Substitutions in a minibinder against an ArsR family regulator

The target is an ArsR family DNA-binding transcriptional regulator from Actinomycetes.

Target sequence: MTEVDVEDPSEWAARFALLGDETRLRLLTAMHARPGLGVGELAARAGIGENAASQALRVLRHAGWVSAERDGRVVRYFLRNDAIVHRILHDILGAHHAATPDEPLG

Starting binder sequence: SEAEEIIERYRERMEGVDLKPEGKKAKIFEFIGNIYNDAVEQGQSVEEFREDFELSALEQYGYMPNEETADEVEEILGEALEELVEALEAQ

Structure prediction before any mutation:
Amino acid sequence: MTEVDVEDPSEWAARFALLGDETRLRLLTAMHARPGLGVGELAARAGIGENAASQALRVLRHAGWVSAERDGRVVRYFLRNDAIVHRILHDILGAHHAATPDEPLG
Amino acid sequence: SEAEEIIERYRERMEGVDLKPEGKKAKIFEFIGNIYNDAVEQGQSVEEFREDFELSALEQYGYMPNEETADEVEEILGEALEELVEALEAQ
Repeated sequence: MTEVDVEDPSEWAARFALLGDETRLRLLTAMHARPGLGVGELAARAGIGENAASQALRVLRHAGWVSAERDGRVVRYFLRNDAIVHRILHDILGAHHAATPDEPLG
Repeated sequence: SEAEEIIERYRERMEGVDLKPEGKKAKIFEFIGNIYNDAVEQGQSVEEFREDFELSALEQYGYMPNEETADEVEEILGEALEELVEALEAQ
């Protein structure tokens, strides 16, 4: 997902719409807290079925927010360091009370 | 459609595999059909479709009871993938 002109509300509305889904937020929060989880653990942490998690993760991958790495027959999921969602989660969901800004952004 | 015929053929082949739970076989091919339809609707590249297919397949059968069953499932799904890629390229 390429960064775009911040003065274009339509593009930012689409990004906020992606964030405005509880399932996607739960998955993103789980990935922020523990990088490299598989779909089974992500589904459990998000309180959803594995098929629903797999589908949501595909959406997030296509949005450029999530990457998947294959490890044998296991797929591990990561927030992309260069995605704006990584900074949003860092600032909103938990790093601010103990934070140093030492997490890389790609 | 061509993709539906491909999926049906490989679904029937998968019925011969001792894979549990039994309902998982039908769900795998339903999910693959949805991934293919999304690829067509969104104009995805073959590379994007292949990645979606392979990741989804790994997630569907990463909990196989043994290596021999996993190899059999991977062969069936790998062959289905290549035929679906050809169908996507013909779009």

All structures and binding outcomes here are computed predictions, not laboratory measurements.

1. What does p.Ile35Gln do to the starting binder, our first baseline, whose Ile35 in helix 2 rests against target Arg58? It is expected to reduce affinity and is dropped. The variant cannot be placed reliably on the target. Polar glutamine may cover the arginine's hydrocarbon stem less well than isoleucine.

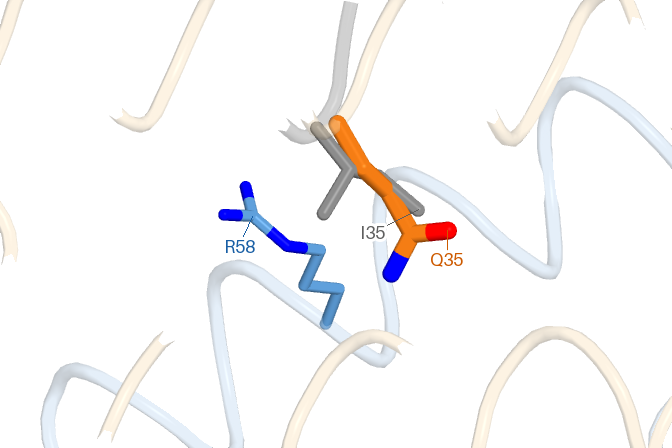
Binder p.Ile35Gln beside target Arg58, with the old side chain gray, the new one orange and the target blue. Here and below, any dashes link polar atoms that lie close in one sampled model; the text follows the consensus of the predictions, so the two can differ.

2. How does p.Gln60Phe fare in helix 3, where binder Gln60 grazes target Asn51? Predicted affinity is about the same, so the baseline stays. The ring finds no lasting partner. Binder Asp52 and Tyr63 gain contacts with target His62 and Glu50, perhaps offsetting lost salt bridges to target Arg61 and Arg73.

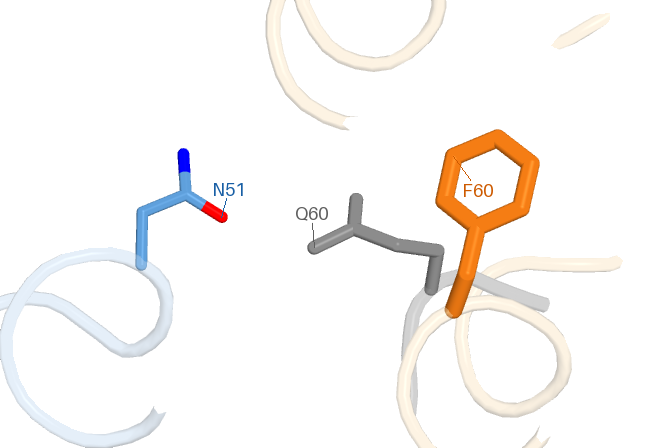
Binder p.Gln60Phe with target Asn51.

3. What follows from p.Leu55Tyr, where the binder's helix 3 leucine nestles against target Arg61, Ala68 and Val75? Affinity is expected to hold steady, and leucine remains. Tyrosine meets the same residues, suggesting that this patch accepts an aromatic ring but gains nothing from its bulk or hydroxyl.

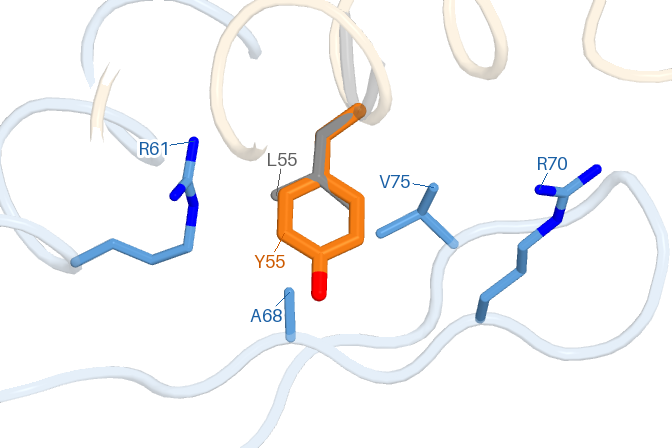
Binder p.Leu55Tyr among target Arg61, Ala68, Arg70 and Val75.

4. What about p.Asp52Gln, given that binder Asp52 in helix 3 lies against target Arg58, forms a salt bridge with Arg61 and hydrogen-bonds to His62? This is expected to reduce affinity greatly and is set aside. No dependable bound arrangement emerges. Glutamine is neutral and longer, so it probably loses the charge pairing and disturbs the hydrogen bond.

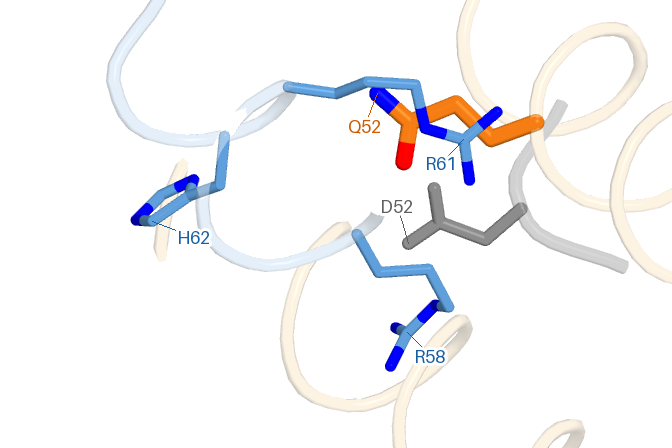
Binder p.Asp52Gln with target Arg58, Arg61 and His62.

5. How does p.Tyr63Ile compare, late in helix 3, where binder Tyr63 brushes target Gly40 and Glu50? Expected affinity hardly moves, and the baseline stands. Isoleucine still skims target Glu50, while binder Glu67 loses its salt bridge to target Arg73. Neither that bridge nor the ring appears essential.

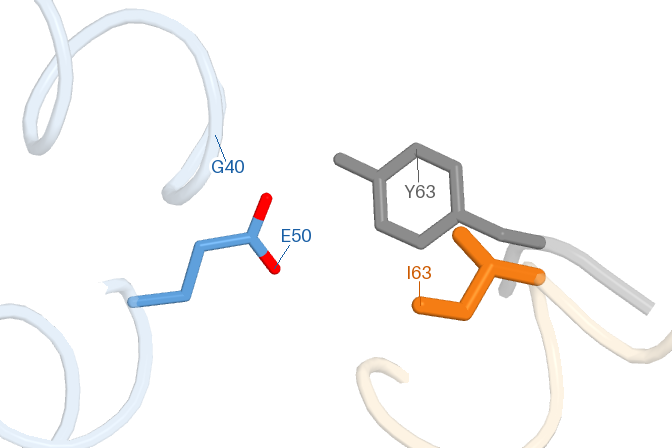
Binder p.Tyr63Ile near target Gly40 and Glu50.

6. What happens with p.Glu59Trp, when binder Glu59 in helix 3 fits against target Val39, Val75 and Tyr77 and hydrogen-bonds to Ser54 and Tyr77? The substitution is expected to reduce affinity sharply, so glutamate stays. The binder's placement becomes uncertain. Tryptophan cannot accept hydrogen bonds as a carboxylate does, and it may also crowd the site.

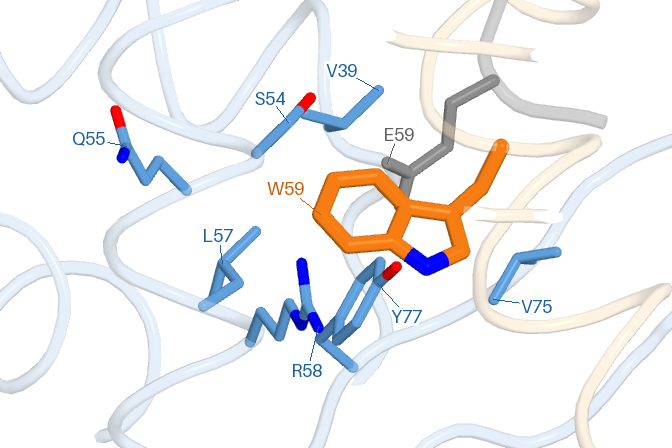
Binder p.Glu59Trp amid target residues including Val39, Ser54, Val75 and Tyr77.

7. Where does p.Phe31Glu rank, replacing a binder helix 2 ring that leans on target Gln55? It is expected to enhance affinity, and this design becomes the baseline. Glutamate hydrogen-bonds to target Gln55 and forms a salt bridge with Arg58. An acid likely suits this polar, positively charged surface better than a nonpolar ring.

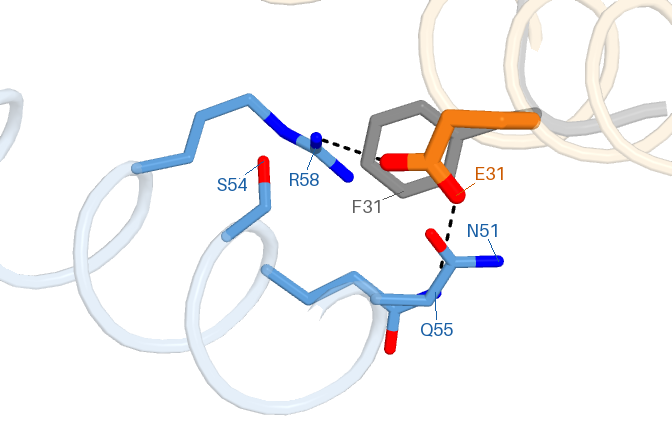
Binder p.Phe31Glu with target Asn51, Ser54, Gln55 and Arg58.

8. What comes of p.Leu58Glu in helix 3, where binder Leu58 lies across target Arg70, Arg73 and Val75? It is expected to reduce affinity and is not kept. Glutamate touches target Arg70 and forms a salt bridge with it, but gives up Arg73 and Val75. The broader nonpolar packing seems worth more than the added charge pair.

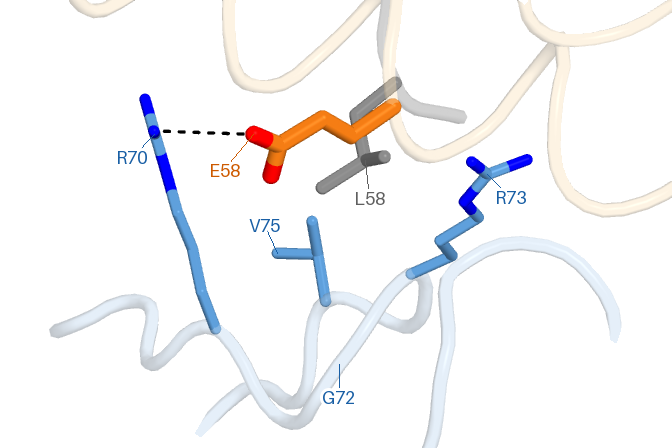
Binder p.Leu58Glu with target Arg70, Gly72, Arg73 and Val75.

9. What is the effect of p.Ser56Phe, at a binder helix 3 serine with no consistent target contact? It is expected to enhance affinity greatly and joins the baseline. The ring only grazes target Asn51 and Ser54, while binder Asp52 gains packing against target His62. Phenylalanine might fill space or steady the helix, but these modest contacts do not explain so large a gain.

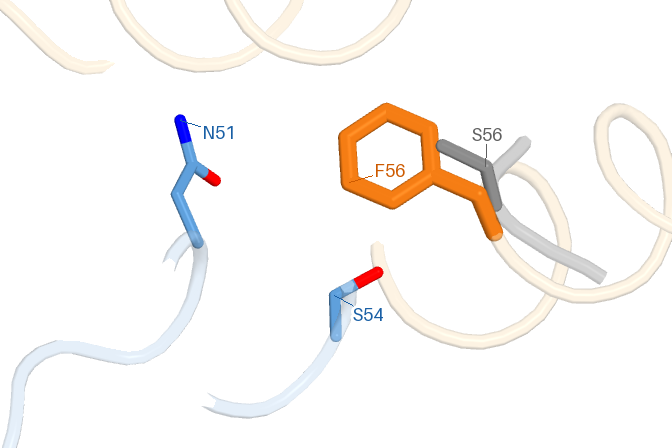
Binder p.Ser56Phe near target Asn51 and Ser54.

10. How does the binder respond to p.Glu30Leu, where its helix 2 glutamate just reaches target Asn51? Predicted affinity is essentially unchanged, as is the baseline. Leucine makes no persistent target contact, so this position is probably peripheral.

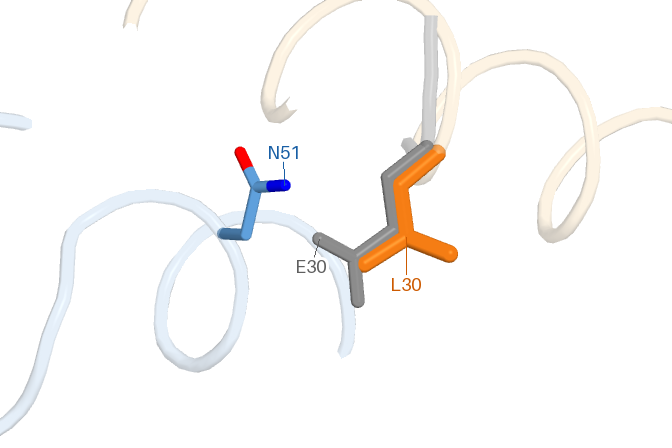
Binder p.Glu30Leu with target Asn51.

11. What does p.Leu55Gln do at the binder leucine that covers target Arg61, Ala68 and Val75? It is expected to reduce affinity severely and is discarded. Glutamine retains only target Arg61, and binder Asp38 loses its salt bridge to target Arg58. Since tyrosine is tolerated here, the patch likely needs a sizeable nonpolar surface.

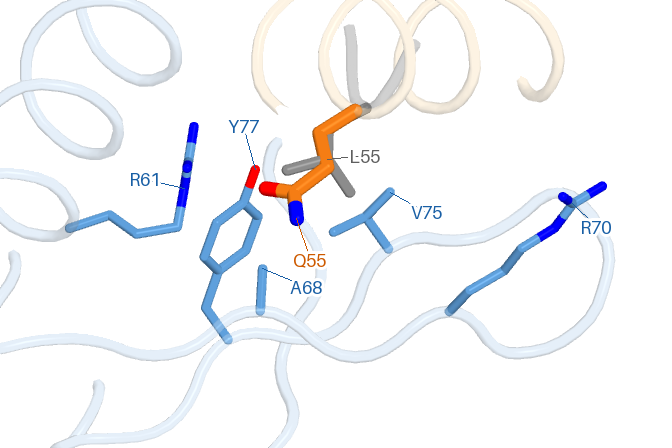
Binder p.Leu55Gln among target Arg61, Ala68, Arg70, Val75 and Tyr77.

12. How does p.Glu59Leu fare, with binder Glu59 now against target Val39, Val75 and Tyr77 and hydrogen-bonded to Tyr77? A large loss of affinity is expected, and the baseline holds. The prediction settles on no trustworthy complex. Leucine is much smaller than tryptophan, so their shared outcome points to the missing carboxylate more than to crowding.

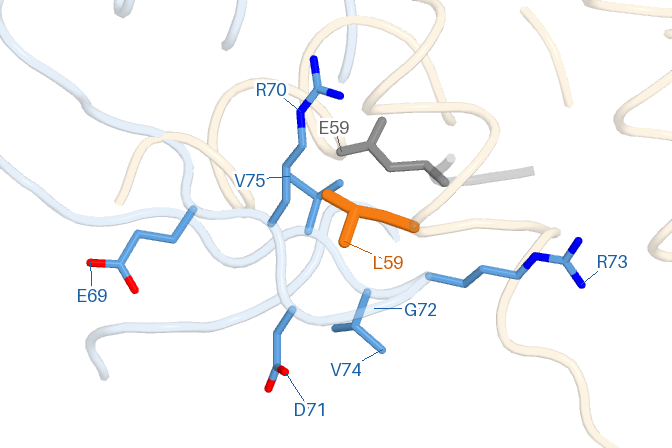
Binder p.Glu59Leu laid onto the earlier design's pose, with target residues Glu69 through Val75.

13. What about p.Asp52Ser, where the binder's aspartate touches target Arg58 and His62, pairs with Arg61 and hydrogen-bonds to His62? This design is expected to reduce affinity greatly and is left behind. Serine hydrogen-bonds to target Arg61 and His62, but the salt bridge and packing vanish, and binder Leu58 loses contact with target Arg73. With both longer and shorter neutral replacements faring poorly, the charge probably matters.

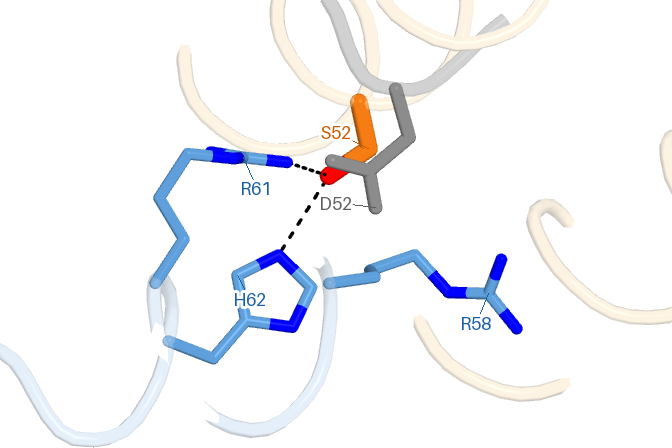
Binder p.Asp52Ser with target Arg58, Arg61 and His62.

14. What follows from p.Gly62Pro, near the end of binder helix 3, where glycine has no regular target partner? It is expected to enhance affinity and is carried into the baseline. Proline has no such partner either, but binder Glu67 gains a salt bridge to target Arg73. A stiffer backbone may help position helix 4, though the contacts alone cannot establish this.

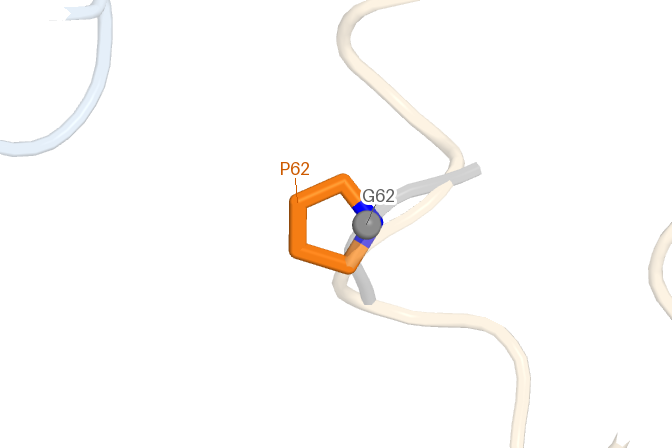
Binder p.Gly62Pro, with no target residue close enough to draw.

15. Where does p.Glu31Lys rank, now that binder Glu31 touches target Asn51 and Gln55, hydrogen-bonds to Ser54 and Gln55, and pairs with Arg58? The reversal of charge is expected to reduce affinity, so glutamate is retained. Lysine keeps only the packing against target Asn51, and binder Lys27 loses its backbone hydrogen bond with that residue. Target Arg58 likely repels the new positive charge.

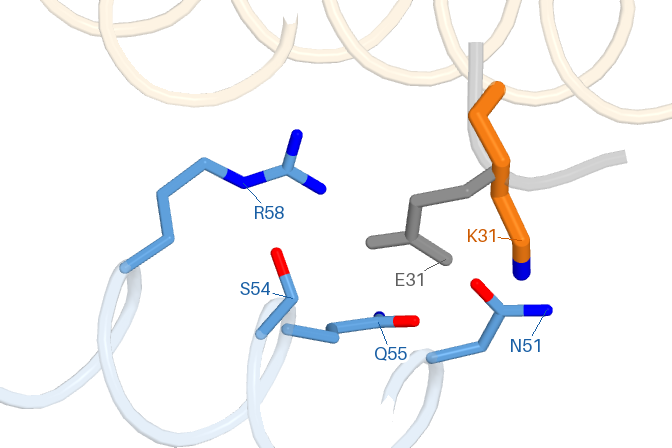
Binder p.Glu31Lys with target Asn51, Ser54, Gln55 and Arg58.

16. What happens with p.Asp18Glu, at a binder loop residue lacking stable target contact? Affinity is expected to stay much the same, and the substitution is not adopted. Glutamate does not engage the target either, and keeping the charge probably leaves the loop little changed.

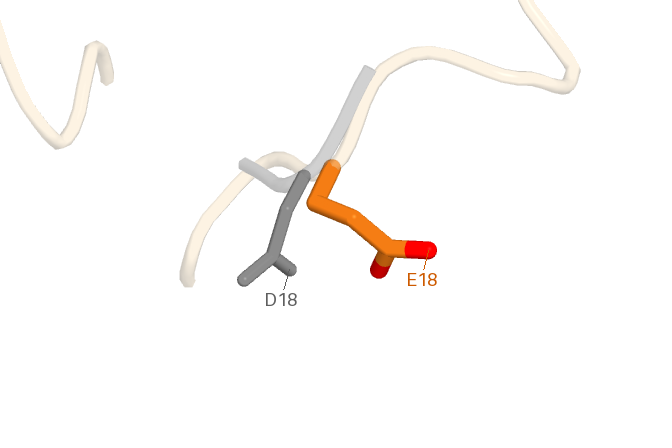
Binder p.Asp18Glu, with no target residue near enough to show.

The highest-ranked design carries p.Phe31Glu + p.Ser56Phe + p.Gly62Pro, a combination expected to enhance affinity greatly over the start, and its interface is predicted with confidence.

Final binder sequence: SEAEEIIERYRERMEGVDLKPEGKKAKIFEEIGNIYNDAVEQGQSVEEFREDFELFALEQYPYMPNEETADEVEEILGEALEELVEALEAQ

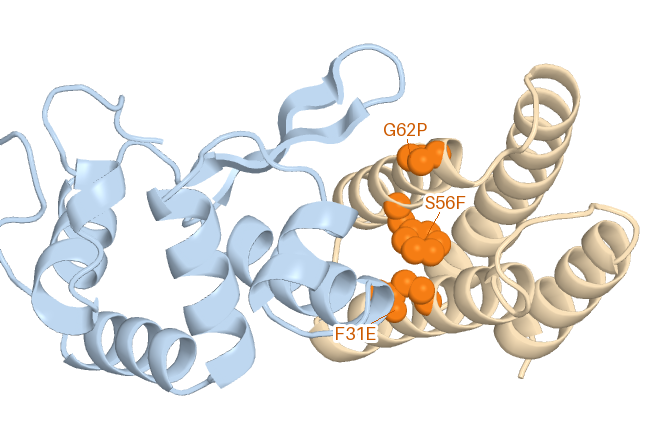
The whole final complex, with the target pale blue, the binder pale orange and side chains that differ from the start as orange spheres.

The predictions favor a binder that meets this arginine-rich surface with well-placed acids around a nonpolar center. Binder Glu31 pairs with target Arg58, binder Asp52 with target Arg61, and binder Glu59 hydrogen-bonds to target Tyr77. Binder Asp38, Glu51, Glu54, Glu67, Asp71 and Glu74 add salt bridges to the target's arginines, though no substitution tests them directly.

Nonpolar packing is favored at binder positions 35, 55 and 58, with tyrosine also tolerated at 55. Binder Phe56 and Pro62 raise predicted affinity despite little or no direct contact, while positions 18, 30, 60 and 63 tolerate the substitutions tried. The predictions argue against removing the binder's acids at 52 and 59, putting a positive charge at 31, or trading its nonpolar contacts for glutamine or glutamate, even when a new salt bridge results.